# Reading an antibody interface with a ribonuclease P protein

Our starting design is an antibody Fv that sits across a helix and a neighbouring loop of the ribonuclease P protein component from Flavobacteriia.

Target sequence: MRFTLGKETKLKSKKSIELLFTEGSSIRKGPIRCVYNLINMDQPHKIGVSVSKRFFKKAPDRNRIKRLLREAYRLNQHDLITPEGKSIEMMFLFQSPKMPEFETVQQLIKKLIIELNKQHQQLED

Starting design: VH: EVQLQQSGAELVKPGASVKLSCKASGYTFTESAIHWVKQRPGRGLEWIGRIAVYLSIIKYNEKFKSKATLTVDKPSSTAYMQLSSLTSEDSAVYYCARELIEDAGEIDYWGQGTTLTVSS VL: QAVVTQESALTTSPGETVTLTCRSSTGAKVLLPNLNWVQEKPDHLFTGLIGGASNRFPGVPARFSGSLIGNKAALTITGAQTEDEAIYFCALITTSQVVFGGGTKLTVL

Numbering is sequential along each chain, not by antibody convention. Every structure and binding outcome here is computed, and none is measured.

Heavy Tyr54, Leu55 and Ile57 in CDR-H2 lie along the target helix, between Lys14 and Thr22, while heavy Ile101 and Ala104 in CDR-H3 meet target Phe21. On the loop, target Arg54 forms salt bridges with heavy Asp103, Glu106 and Asp108 and rests against light Phe57 and Pro58. Each trial mutates the best design so far, called the parent sequence.

## Trial 1

If we introduce light p.Arg56Phe, should we expect the binder to improve?

Prediction: Yes, improvement is expected. Both side chains only graze target Phe55 from CDR-L2, but elsewhere heavy Lys59 gains a salt bridge with target Glu23. Removing a positive charge may suit this basic target, although local contacts do not explain the gain. The mutation is carried forward.

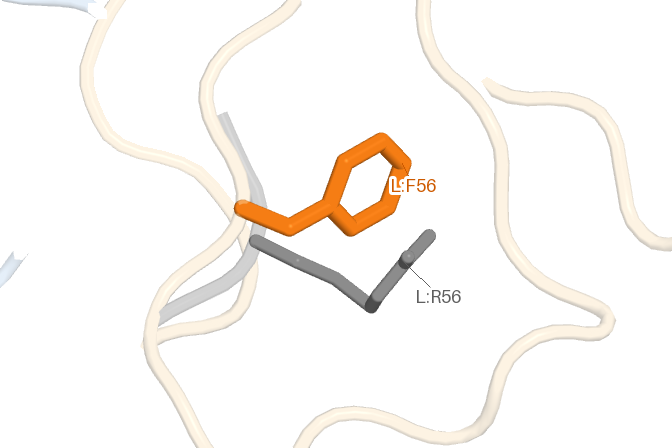
Light p.Arg56Phe, with the old side chain gray and the new one orange; target residues, blue in these close-ups, are too distant to be drawn here. Only one of the repeated predictions is pictured each time, with dashes for its possible hydrogen bonds; the text follows the consensus of the predictions, so the two can differ.

## Trial 2

Does the light p.Pro33Tyr variant bind the target more tightly than the parent sequence?

Prediction: No, modelled binding is far weaker. The proline has no consistent target contact, and with tyrosine the complex cannot be placed reliably. Proline restricts the backbone, so it may hold CDR-L1 in shape; the larger ring may also be hard to accommodate. The parent sequence stands.

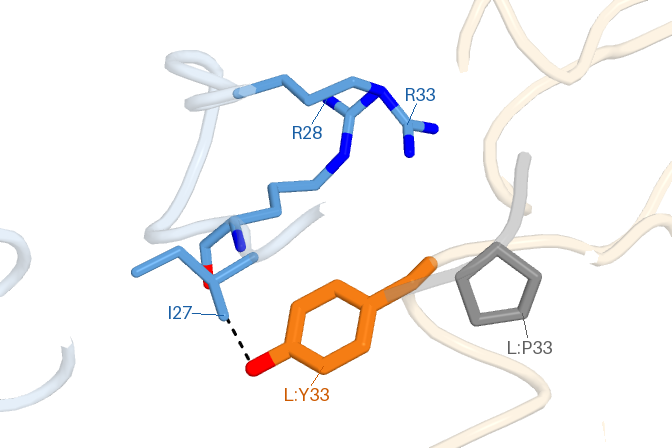
Light p.Pro33Tyr with target Ile27, Arg28 and Arg33.

## Trial 3

If you try heavy p.Tyr54Arg + light p.Phe57Ile, what outcome would you anticipate?

Prediction: A large decline, with no trustworthy pose. In the parent sequence, heavy Tyr54 lies against target Lys14 and Lys15, and light Phe57 against target Arg54. Aromatic rings suit long, positively charged side chains, whereas arginine could repel the lysines. Either mutation could be responsible, and neither is kept.

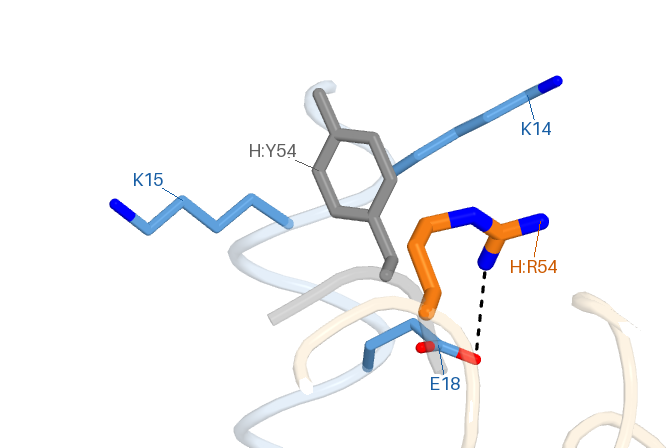
Heavy p.Tyr54Arg with target Lys14, Lys15 and Glu18.

## Trial 4

Should we expect heavy p.Val53Thr to improve the binder?

Prediction: Yes, a large improvement is expected. Valine and threonine are similar in size, and both just brush target Glu18 from CDR-H2. The differences appear elsewhere: heavy Ala33 and Glu99 close against target Phe21, heavy Glu102 trades a hydrogen bond with target Ser50 for contact with Lys53, and heavy Arg50 releases target Thr22. The new hydroxyl may subtly reseat the loops around the helix. This variant becomes the parent sequence.

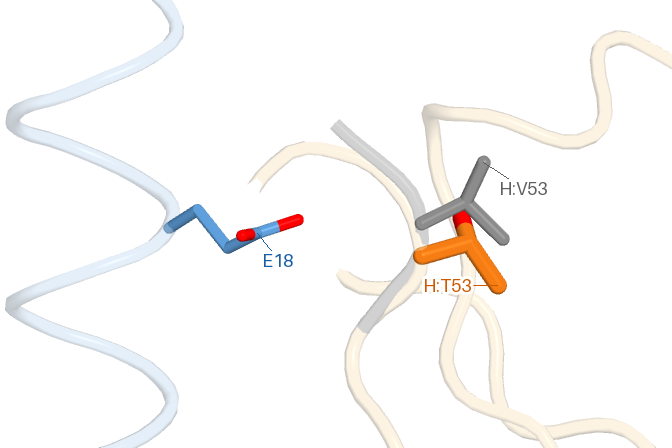
Heavy p.Val53Thr with target Glu18.

## Trial 5

Does the heavy p.Asp103Asn variant bind more tightly than the parent sequence?

Prediction: No, computed binding is essentially unchanged. Asparagine keeps the hydrogen bond to target Ser52 but gives up the packing and salt bridge with Arg54. Heavy Asp108 also loses that arginine, while light Phe56 gains a backbone hydrogen bond to it. The charge at heavy 103 therefore seems dispensable. Aspartate stays.

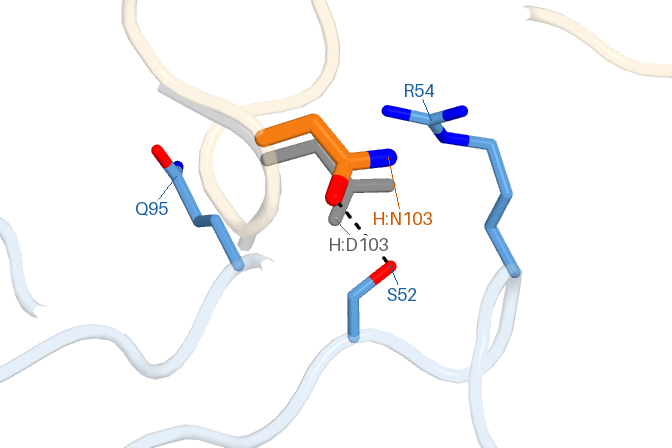
Heavy p.Asp103Asn with target Ser52, Arg54 and Gln95.

## Trial 6

What would you anticipate for binding with heavy p.Leu55Phe + light p.Pro33Phe?

Prediction: A decline. Heavy Phe55 retains target Lys15 and Glu18 but exchanges Leu19 for Lys14, and heavy Thr30 loses its hydrogen bond to that lysine. Light Pro33, which now has packing and a backbone hydrogen bond with target Arg28, gives way to a ring that only skims Arg33. Extra bulk may disturb either site, and the pair is dropped.

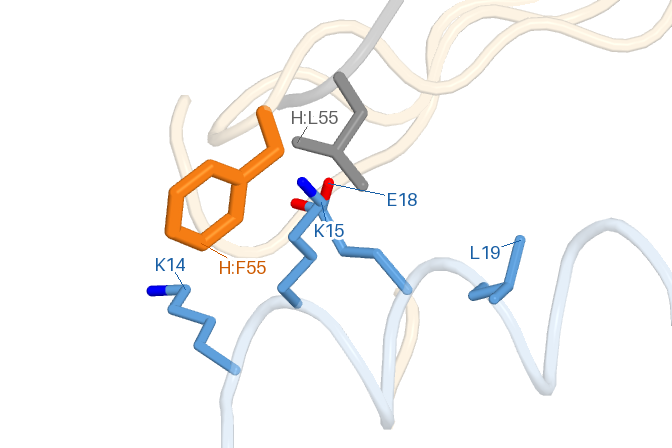
Heavy p.Leu55Phe with target Lys14, Lys15, Glu18 and Leu19.

## Trial 7

If we introduce light p.Val30Ile, should we expect improvement?

Prediction: No, expect a large decline. Valine in CDR-L1 makes glancing contact with target Ile27 and Arg28, which isoleucine does not sustain. Heavy Ala33 and Glu99 leave target Phe21, and heavy Glu102 returns from target Lys53 to Ser50. The pose appears to shift, but the contacts do not reveal why one added methylene costs so much. Valine remains.

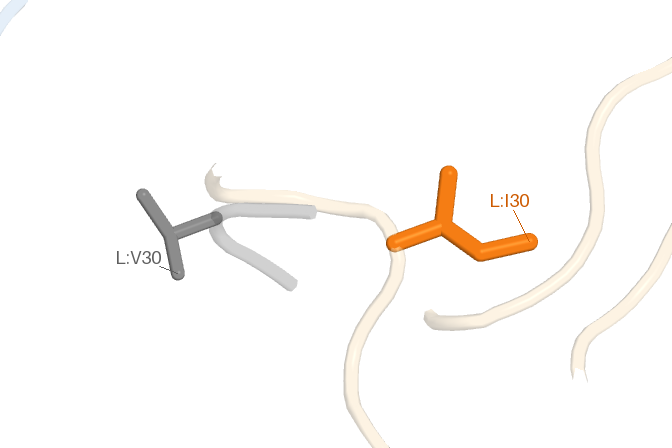
Light p.Val30Ile, with the old binder laid onto the new pose and no target residue near enough to draw.

## Trial 8

Does the light p.Leu31Asp + p.Ser96Lys variant bind more tightly than the parent sequence?

Prediction: Yes, it is modelled to bind more tightly. Neither position, in CDR-L1 and CDR-L3 respectively, holds a lasting target contact before or after. Loop shape or longer-range electrostatics might contribute, but the contacts offer no explanation and we cannot credit either mutation alone. Both enter the parent sequence.

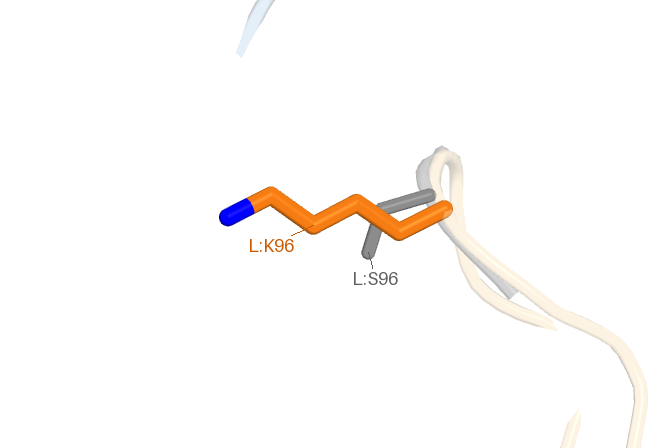
Light p.Ser96Lys, with no target residue within drawing range.

## Trial 9

If you try heavy p.Glu106Arg + light p.Phe56Ile, what would you anticipate?

Prediction: A large decline. Heavy 106 loses its salt bridge with target Arg54; the new arginine hydrogen-bonds to target Gln95 but brings positive charge near Arg28 and Arg33. Heavy Asp103 also lets go of target Ser52, and heavy Lys59 of Glu23. Light 56 still only grazes target Phe55. Charge reversal is the likelier cause, though it is not isolated, and neither mutation is retained.

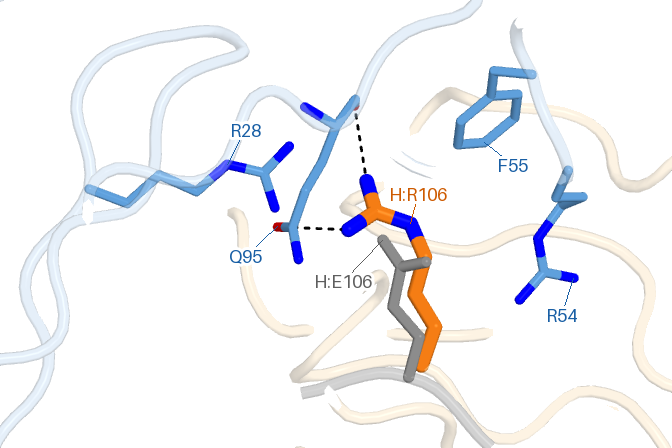
Heavy p.Glu106Arg with target Arg28, Arg54, Phe55 and Gln95.

## Trial 10

Should we expect heavy p.Glu31Asp to improve the binder?

Prediction: No, expect no meaningful change. In CDR-H1, the shorter acid turns a marginal contact with target Lys14 into a salt bridge. Meanwhile heavy Lys59 loses its bridge to target Glu23, and heavy Glu102 leaves target Lys53. Gains and losses plausibly cancel, and the parent sequence is unchanged.

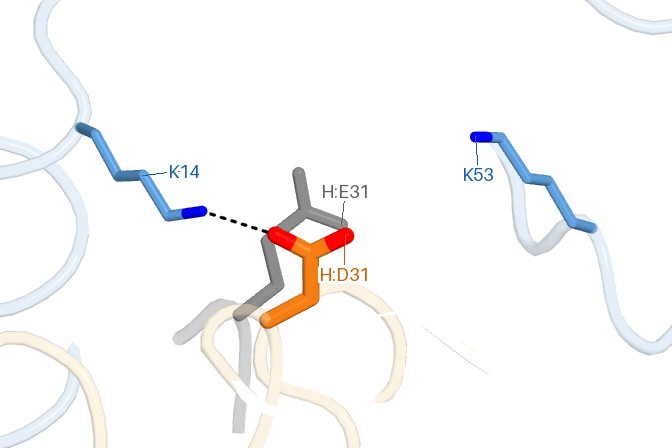
Heavy p.Glu31Asp with target Lys14 and Lys53.

## Trial 11

Does the heavy p.Glu31Asp + p.Gly105Gln variant bind more tightly than the parent sequence?

Prediction: No, modelled binding is about the same. Heavy Asp31 again pairs with target Lys14. Where glycine scarcely reaches target Arg33, glutamine lies against it and hydrogen-bonds to both it and Ser26. However, heavy Ala33 and Glu99 lose target Phe21, which may offset these additions. Neither mutation is kept.

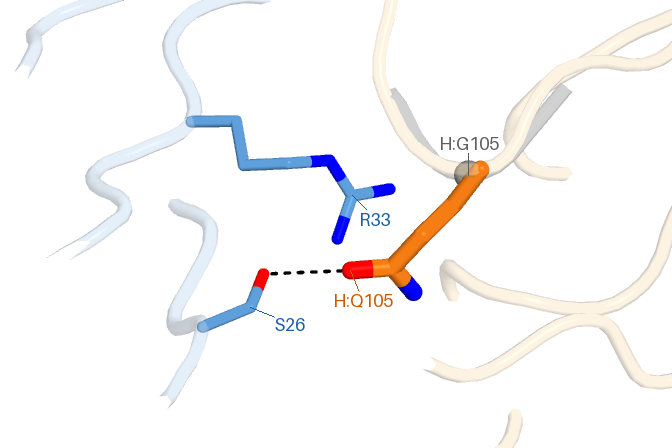
Heavy p.Gly105Gln with target Ser26 and Arg33.

## Trial 12

What outcome would you anticipate from heavy p.Asp103Leu?

Prediction: A large decline. Leucine still touches target Arg54, and its backbone hydrogen-bonds to target Arg33 and Gln95, but the Ser52 hydrogen bond and Arg54 salt bridge disappear. Heavy Ala33 and Glu99 lose target Phe21, and heavy Ile101 loses Glu18. Since asparagine is tolerated, lost polarity or altered shape probably matters more than lost charge. Aspartate stays.

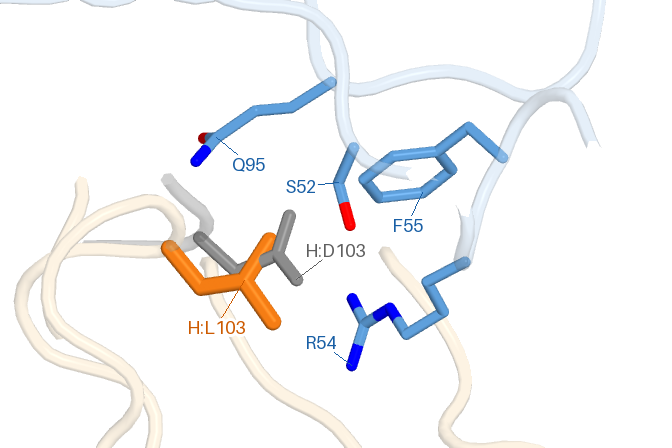
Heavy p.Asp103Leu with target Ser52, Arg54, Phe55 and Gln95.

## Trial 13

If we introduce heavy p.Asp103Glu, should we expect improvement?

Prediction: No, expect a decline. Glutamate preserves both the hydrogen bond to target Ser52 and the salt bridge with Arg54. Yet the same contacts with target Phe21 and Glu18 are lost as with leucine. The longer side chain may displace CDR-H3, suggesting that reach matters alongside chemistry. The mutation is dropped.

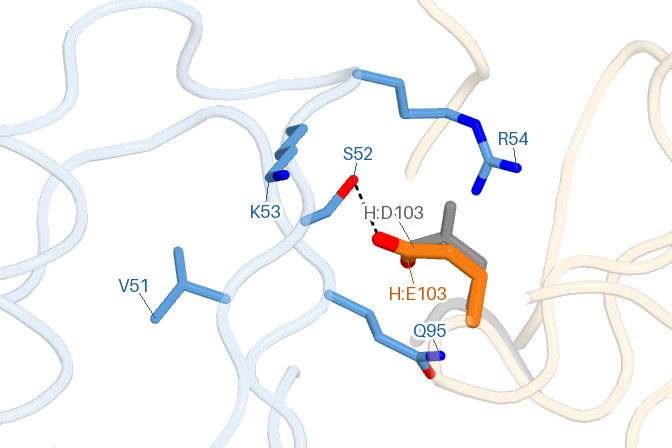
Heavy p.Asp103Glu with target Val51, Ser52, Lys53, Arg54 and Gln95.

## Trial 14

Does the heavy p.Asp103Phe + light p.Gly52Asn variant bind more tightly than the parent sequence?

Prediction: No, computed binding is weaker. Phenylalanine rests against target Ser52 without hydrogen-bonding to it and loses Arg54. Light Asn52 skims target Arg33 as well as the Arg28 that glycine brushes. Heavy Ala33 and Glu99 again leave target Phe21. This fits a preference for a short polar residue at heavy 103, although the light mutation may contribute. Neither is carried forward.

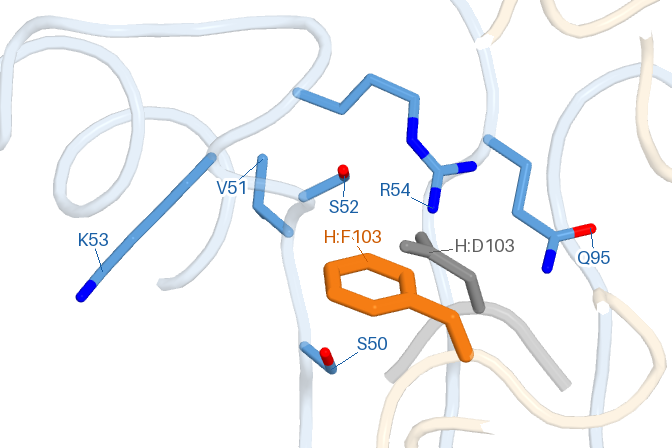
Heavy p.Asp103Phe with target Ser50, Val51, Ser52, Lys53, Arg54 and Gln95.

## Trial 15

If you try light p.Gly52Lys, what would you anticipate for binding?

Prediction: A decline. Glycine hardly reaches target Arg28, whereas lysine extends from CDR-L2 to meet Arg28, Arg33 and Gln95, hydrogen-bonding to the last. It also places positive charge beside target Arg33, and repulsion or crowding may outweigh the added contact. Glycine remains.

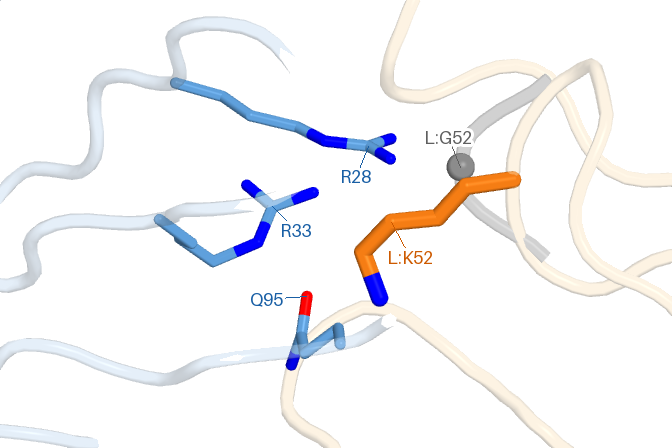
Light p.Gly52Lys with target Arg28, Arg33 and Gln95.

## What the target wants from a binder

The best design overall comes from trial 8 and carries heavy p.Val53Thr with light p.Leu31Asp + p.Arg56Phe + p.Ser96Lys. It is predicted to bind far better than the starting design, with moderate confidence in the interface.

Final design: VH: EVQLQQSGAELVKPGASVKLSCKASGYTFTESAIHWVKQRPGRGLEWIGRIATYLSIIKYNEKFKSKATLTVDKPSSTAYMQLSSLTSEDSAVYYCARELIEDAGEIDYWGQGTTLTVSS VL: QAVVTQESALTTSPGETVTLTCRSSTGAKVDLPNLNWVQEKPDHLFTGLIGGASNFFPGVPARFSGSLIGNKAALTITGAQTEDEAIYFCALITTKQVVFGGGTKLTVL

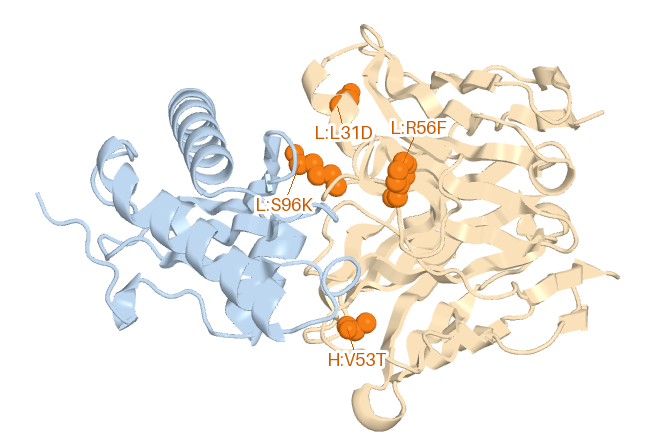
The final complex, with the target pale blue, the binder pale orange and side chains that differ from the start as orange spheres.

Along the target helix, the predictions favor keeping aromatic heavy Tyr54 against Lys14 and Lys15, aliphatic heavy Leu55 and Ile57 around Leu19, and heavy Ala33, Glu99, Ile101 and Ala104 close around Phe21. At the target loop, they favor a short polar side chain, aspartate or asparagine, at heavy 103 to hydrogen-bond with Ser52. The best design surrounds target Arg54 with acids, including heavy Glu106, and with the rings of light Phe57 and Pro58.

They disfavor added positive charge near target Arg28 and Arg33, longer or nonpolar residues at heavy 103, and extra bulk at light Val30 or Pro33. Extra contacts alone do not ensure a predicted gain. Every retained mutation lies at the margin of the interface or beyond it, so the predictions favor preserving the central contacts while adjusting the residues around them.